The target is an adhesin from Gammaproteobacteria.

Target sequence: MRMIFTFIFLLPALALADTTTYLCNYGSYSDQEGNHKVKNKFELNFIVDKDTSKSYLLGNNGSSEVKLFESSDQLAFIEITATGNLMTTAIDSKFNSVHSRNSIMFGEMLPSQYYGKCEVK

Starting nanobody, numbered sequentially along the chain: QVQLVESGGGLVQPGGSLRLSCVDSRSNFGNYWKNWYRQAPGKERELVAALLTSGRALYADSVKGRFTISRDNAKNTVYLQMRDLKPEDTAVYYCNLESARTLRLAPWGQGTQVTVSS

Modelled complex:
């Protein structure tokens, strides 16, 4: 059984810490102009605090609270930014991840979808 | 970590030109959208130009055709060339970097004052 959430919450929360961290690295992305390689390191840390039932995304330019949705086969982190942009991150049972967002500037739709893998810390 | 330094503002007559510069000390400058904002007294800060990592430039309708955003990645610098300046362009101008991946802005710099007055 490949239940990321159950394994993570039982092991680190009981032993040494009240948090679980998903460290995700993305090597490629797609946008309206095609597929691209990520030229510099793109790493996202998702921190799940079981004691408060809150989750956080720590990125290159700071952190923000995100909403976690769990099922038997995946995790989903969802954020609506202060400017109304929707960002989603899925992690499957094999630790593959897709990080997706839509941004709108001056009426222009600017979508992107990043592909990578995560590990539990 | 990010320290943005804007320069190039000043006093100019209507119809005049200025080129603003913004220097960022980060080594991964190419991973960010480069944005120019302005804030007039008593108004909210507004986005006026953006330069995407693809090189595509986007502009507010109020400056389209008059302002040009560009970059020099070797110097970690983004420019705003402003032409045909109008009194309505009077504001403090700020650059910011927005991660194209997480939609986060860097901490704001001090900005540079542009005053268009006869």
């Amino acid at each position: 059984m490949r239940m990321i959430f159950t394994f993570i919450f039982l092991l680190p929360a009981l032993a040494l810490a009240d948090t679980t961290t998903y460290l995700c690295n993305y090597g490629s992305y797609s946008d309206q102009e095609g597929n691209h390689k990520v030229k510099n390191k793109f790493e996202l840390n998702f921190i799940v605090d079981k004691d408060t039932s809150k989750s956080y995304l720590l990125g290159n330019n700071g952190s923000s609270e995100v909403k976690l949705f769990e099922s038997s086969d995946q995790l989903a982190f969802i954020e609506i930014t202060a400017t109304g942009n929707l960002m989603t991150t899925a992690i499957d049972s094999k630790f593959n991840s897709v990080h997706s967002r839509n941004s709108i500037m001056f009426g222009e739709m600017l979508p992107s979808q990043y592909y990578g893998k995560c590990e539990v810390k | 970590q990010v320290q943005l330094v804007e320069s190039g503002g000043g006093l100019v007559q209507p119809g005049g030109s200025l080129r603003l510069s913004c220097v960022d000390s980060r080594s991964n400058f190419g991973n960010y959208w480069k944005n120019w904002y302005r804030q007039a007294p008593g108004k909210e800060r507004e986005l006026v130009a953006a330069l995407l990592t693809s090189g595509r430039a986007l502009y507010a309708d109020s400056v389209k055709g008059r302002f040009t955003i560009s970059r020099d990645n070797a110097k970690n610098t983004v420019y705003l060339q402003m032409r045909d300046l109008k009194p309505e362009d009077t504001a403090v101008y700020y650059c910011n970097l927005e991660s194209a991946r997480t939609l986060r802005l860097a901490p704001w710099g001090q900005g540079t004052q542009v005053t268009v007055s006869s």

All structures and outcomes here are computed predictions, plausible but not confirmed by measurement.

What does Leu58Ala, in the binder's CDR2, do to the starting design, our reference? It is expected to reduce affinity sharply. Leu58 rests against target Met105 and Phe106, and with alanine the binder has no reliable placement. A methyl group is probably too short to reach this hydrophobic pair.

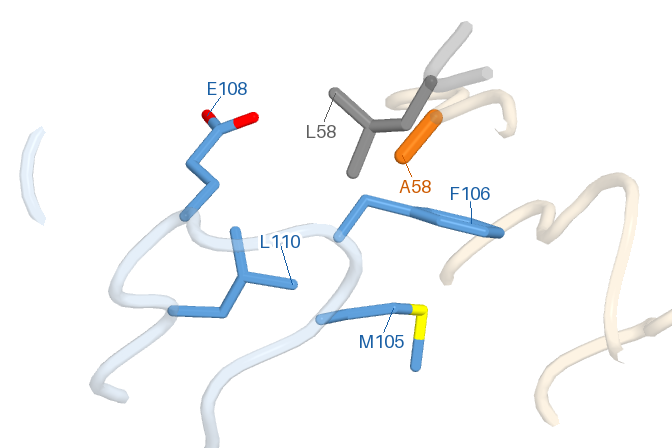
Leu58Ala beside target Met105 and Phe106, with the old side chain gray, the new one orange and target residues blue. Dashes in these pictures mark polar contacts in a single prediction; the discussion ignores those that don't recur across predictions.

How does Asn28Thr + Leu58Thr + Arg101Lys, one change in each CDR, fare? This variant is predicted to bind much worse, and its position is uncertain. In the reference, binder Asn28 has no steady partner, while binder Arg101 hydrogen-bonds to the backbone of target Lys41 and lies against Phe42. Shortening Leu58 may suffice to explain the loss, but the changes are not separated.

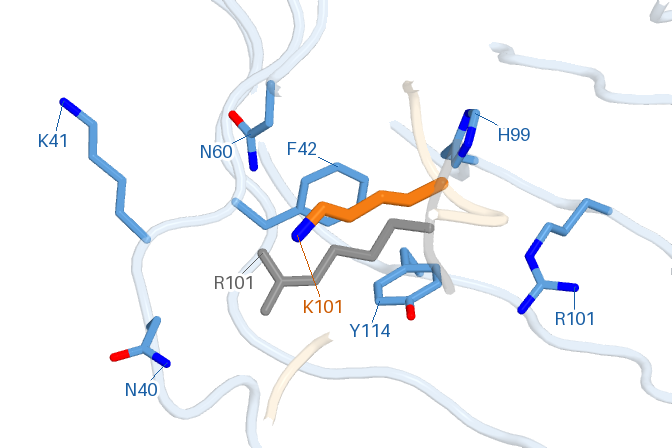
Binder Arg101Lys, overlaid on the reference pose, near target Lys41 and Phe42.

What about Tyr32Leu + Ala50Ile + Leu103Lys, again spanning the three CDRs? Predicted affinity falls, and no convincing complex forms. Binder Tyr32 originally grazes target Asn60 and Asn61, Ala50 meets target Met105, and Leu103 sits against target Asn85, Met87 and Arg101. Isoleucine could crowd Met105, or lysine could repel the target's arginine.

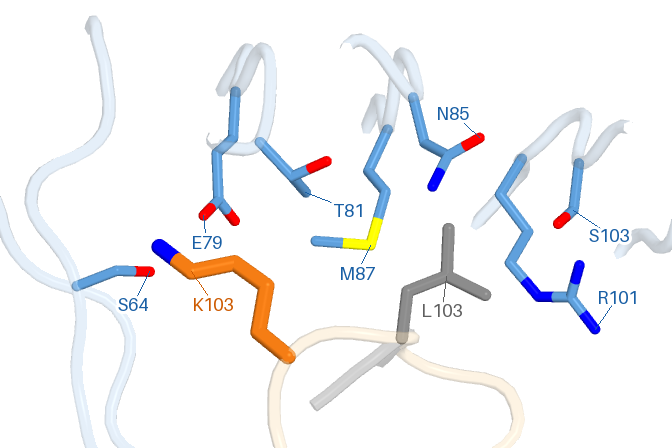
Leu103Lys, overlaid on the reference pose, near target Asn85, Met87 and Arg101.

What follows from Leu52Pro + Leu103Phe + Leu105Val, in CDR2 and CDR3? Affinity is expected to stay about the same, so the reference is kept. Pro52 gives up contact with target Leu110, and Val105 loses a faint touch on target Asn61. Phe103 keeps leucine's partners and adds target Thr81. That site seems to accept a larger hydrophobic group, though gains and losses may be cancelling.

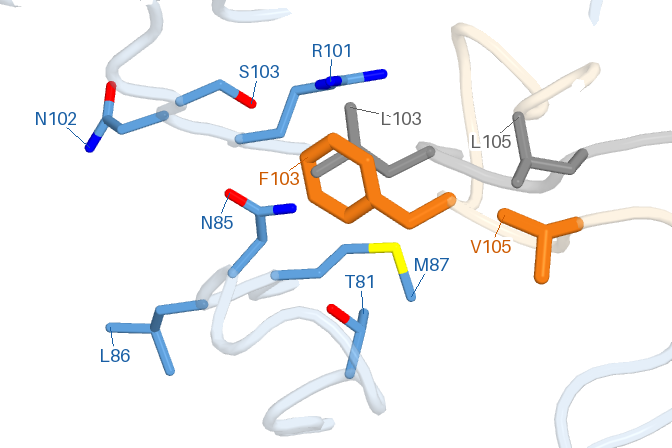
Leu103Phe + Leu105Val with target Thr81, Asn85, Met87 and Arg101.

How does Tyr32Gln + Asn35Phe + Leu58Val, in CDR1 and CDR2, compare? It is predicted to bind worse, with no dependable pose. In the reference, binder Tyr32 only brushes the target, as does Asn35 at target Met105. Valine is hydrophobic but shorter than leucine and may cover target Met105 and Phe106 poorly, although either accompanying change could contribute.

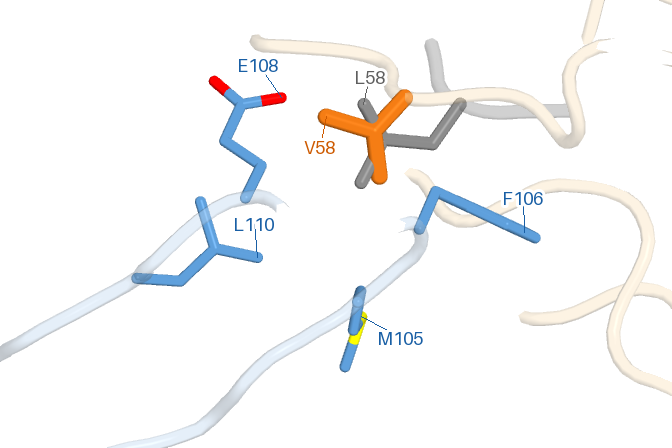
Leu58Val beside target Met105 and Phe106.

And Leu58Ser by itself? A large drop in affinity is expected, and the binder cannot be placed with confidence. Small, polar serine seems a poor match for target Met105 and Phe106. Together with alanine, it suggests that this position needs nonpolar bulk.

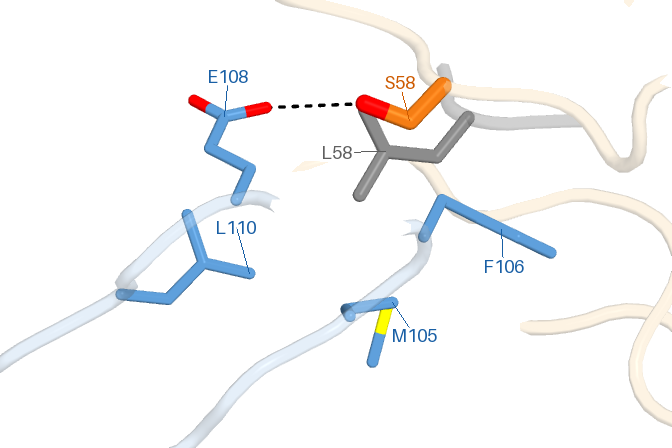
Leu58Ser beside target Met105 and Phe106.

What happens with Arg56Asn in CDR2? The change is expected to reduce affinity. Arg56 forms a salt bridge with target Glu108, whereas the variant has no well-defined pose. Shorter and neutral, asparagine cannot supply that charge pairing, which probably accounts for the loss.

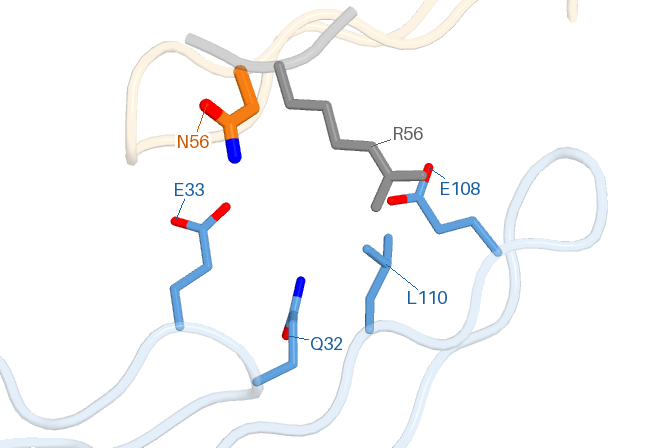
Arg56Asn near target Glu108 and Leu110.

What is the effect of Thr102Ser in CDR3? The variant is predicted to bind worse. Thr102 only skims target Leu44 and Met87, yet removing its methyl group leaves the binder's placement unresolved. Such light contacts do not readily explain the result.

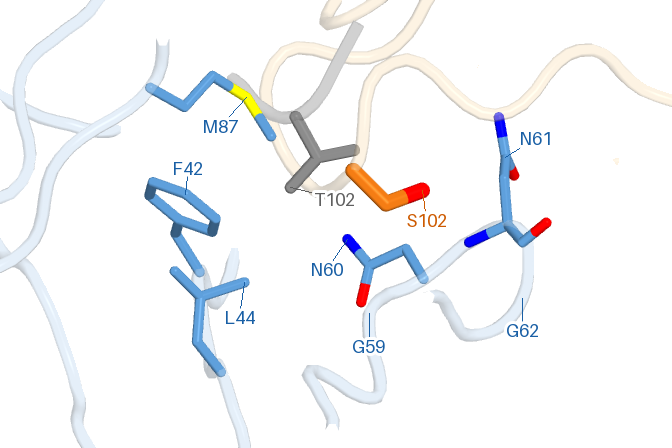
Thr102Ser, overlaid on the reference pose, near target Leu44 and Met87.

Where does Asn28Asp + Leu58Met + Tyr59Arg, in CDR1 and CDR2, lead? It is predicted to bind much better and becomes the reference. Met58 retains target Met105 and Phe106 and also reaches Glu108. Asp28 now grazes target Asn60, while Arg59, like the tyrosine, hardly meets target Phe106. Methionine's long, flexible chain plausibly suits this patch, but no variant isolates its contribution.

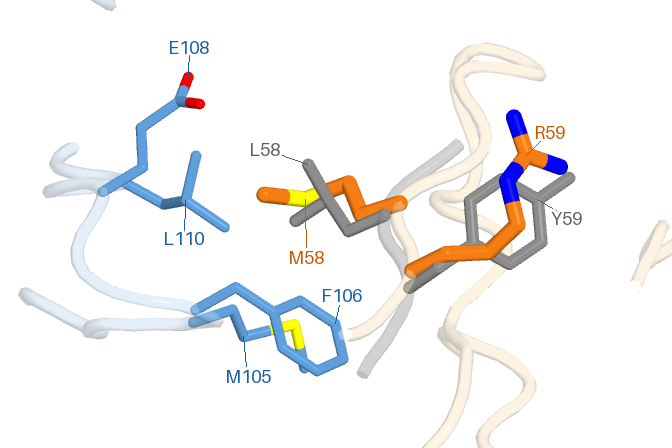
Leu58Met + Tyr59Arg with target Met105, Phe106 and Glu108.

What does Trp33Asp + Arg59Tyr + Arg101Tyr, across all three CDRs, do to this new reference? It is expected to reduce affinity greatly, and no trustworthy pose emerges. Binder Trp33 had covered target Ser103, Met105 and Leu110, and binder Arg101 had hydrogen-bonded to the backbone of target Asn40 and Lys41. Putting a charged aspartate on a largely hydrophobic surface is one likely cause, though the other changes may share the blame.

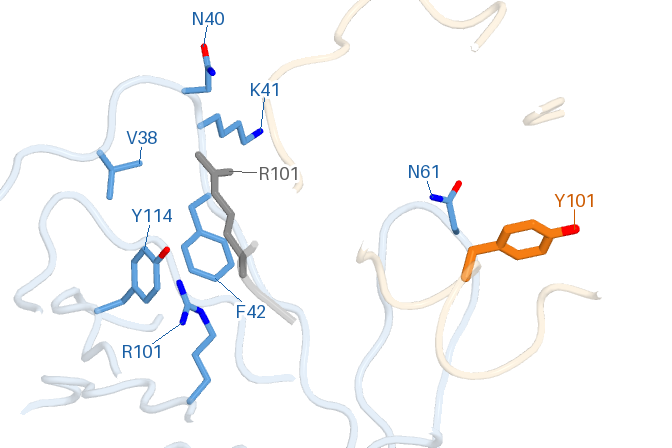
Binder Arg101Tyr, overlaid on the reference pose, near target Asn40, Lys41 and Phe42.

How about Thr53Val in CDR2? Much weaker binding is predicted. Thr53 has no lasting target contact, and valine merely brushes target Tyr29, but the binder shifts and its Ala100 loses a backbone hydrogen bond to target Arg101. Since the two side chains are similar in size, the hydroxyl may help shape the loop.

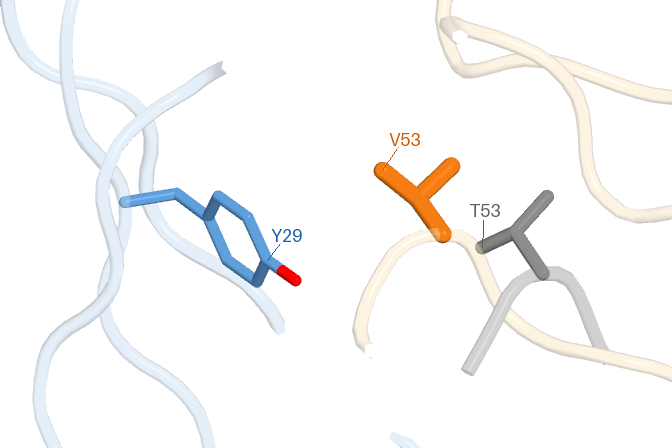
Thr53Val near target Tyr29.

What comes of Arg26Ser in CDR1? This variant is predicted to bind worse. Arginine's light contact with target Asn61 disappears, as does a hydrogen bond from binder Asn31 to target Asn40. The effect may therefore spread along the loop.

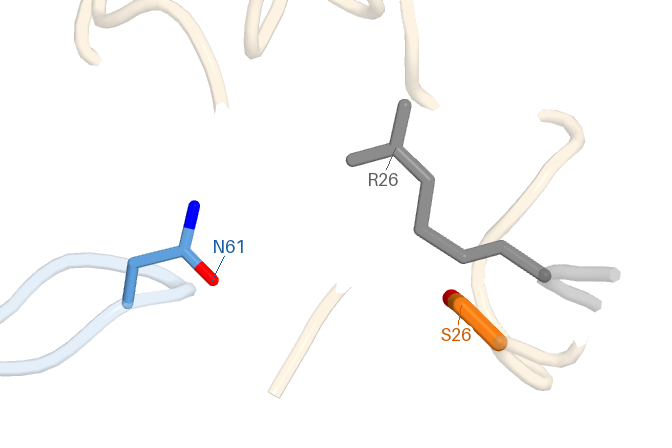
Arg26Ser near target Asn61.

And Arg26Asn at the same position? It too is expected to reduce affinity. Asparagine finds no stable partner, and binder Leu52 parts from target Leu110. Neither short polar replacement matches arginine, suggesting that length or positive charge matters here.

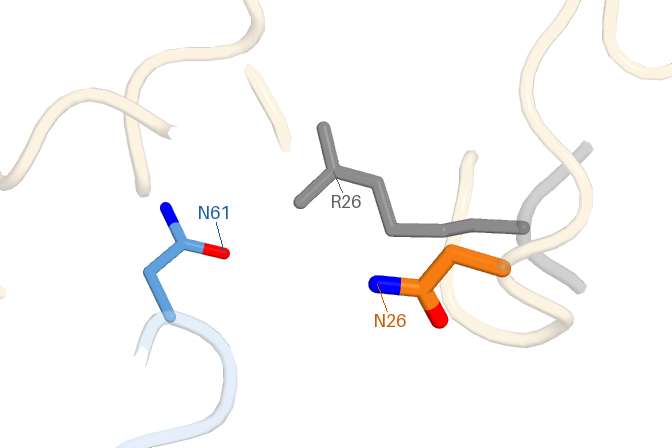
Arg26Asn near target Asn61.

How does Arg26Gly + Tyr32Leu + Arg104His, in CDR1 and CDR3, turn out? Modelled affinity declines. Gly26 makes no steady contact, and Leu32 lacks tyrosine's hydrogen bond to target Asn60. His104 still bonds to target Ser64, but replaces the salt bridge to target Glu79 with a hydrogen bond and packing. Any of these could contribute.

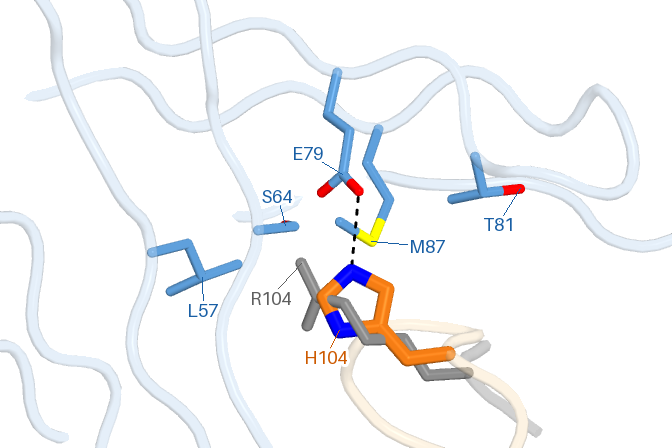
Arg104His with target Ser64 and Glu79.

What does Arg101Asn do in the binder's CDR3? It is expected to enhance affinity, and the variant becomes the reference. Asparagine stays against target Phe42, trades backbone partners at target Asn40 and Lys41 for Glu43, and forms a backbone hydrogen bond with target Arg101. Binder Thr102 and Leu103 gain packing against target Leu57 and Met87 respectively, so the compact residue may let the loop settle more snugly.

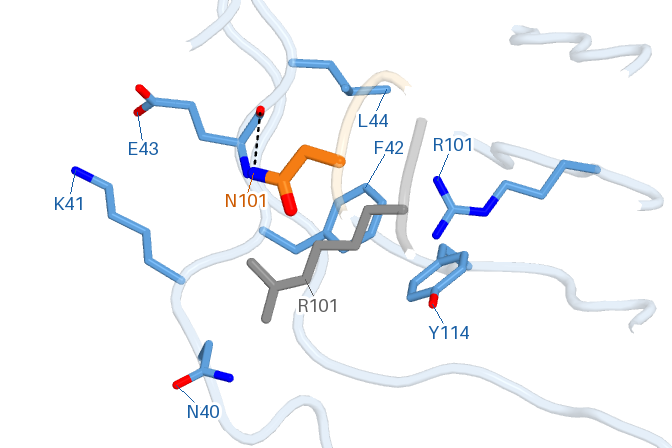
Binder Arg101Asn with target Phe42, Glu43 and Arg101.

What about Ala106Thr, further along CDR3? It is predicted to bind worse. Both residues only graze target Asn61, but the hydrogen bonds from binder Leu97 to target Asn61 and from binder Ser99 to target Asn60 are lost. The branched side chain may disturb the loop's fit.

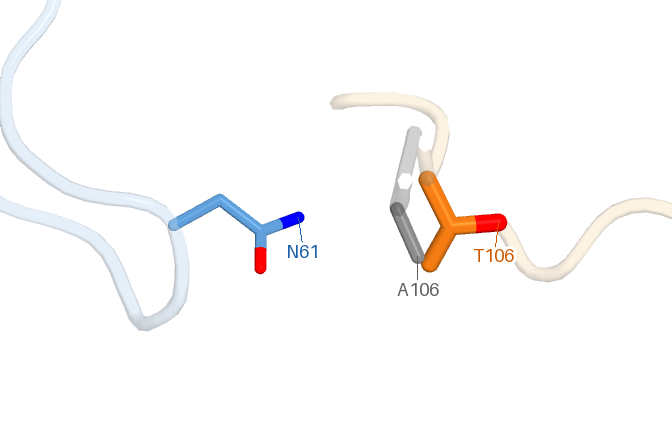
Ala106Thr near target Asn61.

How does Ser99Arg, also in CDR3, fare? Affinity is expected to fall steeply. Serine hydrogen-bonds to target Asn60, whereas arginine finds no steady partner. The binder moves, and its Tyr32 also loses hold of Asn60. There is probably too little room for so long a side chain.

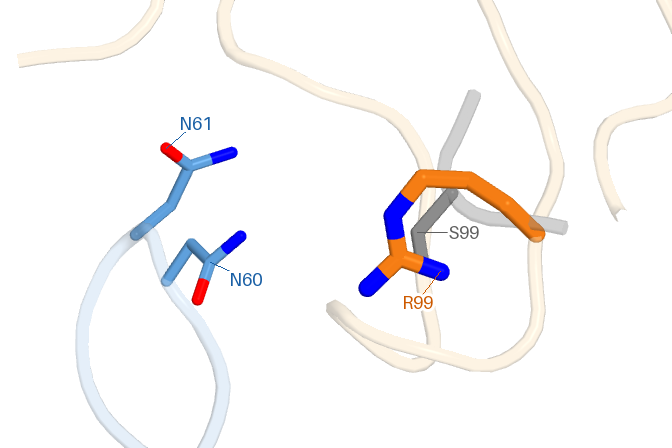
Ser99Arg near target Asn60 and Asn61.

What results from Arg26Trp + Leu97Lys + Glu98Asp, in CDR1 and CDR3? The variant is predicted to bind much worse. In this reference, Arg26 hydrogen-bonds to target Asn60 and Asn61, but tryptophan just brushes Asn60. Lys97 loses the backbone bond to target Asn61, and Asp98 keeps only a faint touch on target Asn85. Together they appear to loosen the polar network around this target loop.

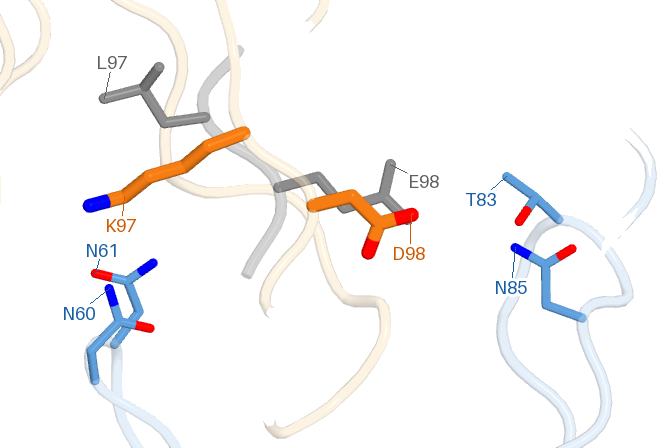
Leu97Lys + Glu98Asp with target Asn60, Asn61, Thr83 and Asn85.

The best design overall carries Asn28Asp + Leu58Met + Tyr59Arg + Arg101Asn. It is predicted to bind much better than the start, with moderate confidence in its modelled interface.

Final sequence: QVQLVESGGGLVQPGGSLRLSCVDSRSDFGNYWKNWYRQAPGKERELVAALLTSGRAMRADSVKGRFTISRDNAKNTVYLQMRDLKPEDTAVYYCNLESANTLRLAPWGQGTQVTVSS

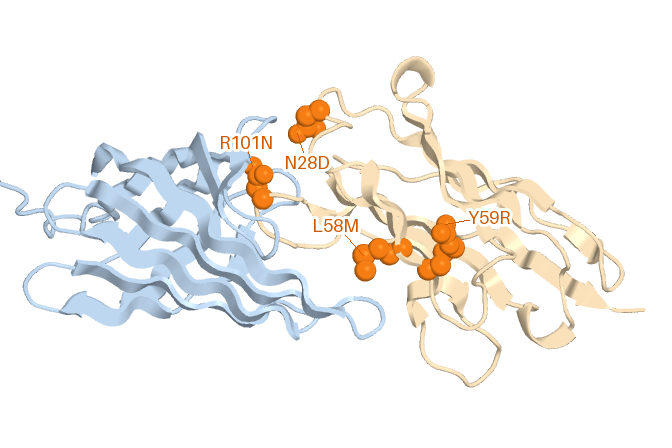
The final complex, with the target pale blue, the binder pale orange and side chains that differ from the start as orange spheres.

Against this target, the predictions favor hydrophobic cover for its Met105 and Phe106, supplied by binder Trp33, Leu47, Ala50, Leu52, Met58 and Ala60. Position 58 does best with a long nonpolar side chain, and nearby Arg56 supplies a positive charge for target Glu108. In CDR3, they favor compact, polar Asn101 beside target Phe42 and Glu43, threonine at 102, and a hydrophobic residue at 103 against target Met87. The target's Asn60 and Asn61 call for hydrogen-bond partners, here binder Arg26, Asp28, Tyr32 and Ser99 and the backbones of Leu97 and Arg104.

The predictions argue against shortening binder residues 26, 56 or 58, enlarging 99 or 106, or removing the hydroxyl of Thr53. Less directly, since the evidence comes from combined changes, they also disfavor charged residues at binder positions 33 and 103.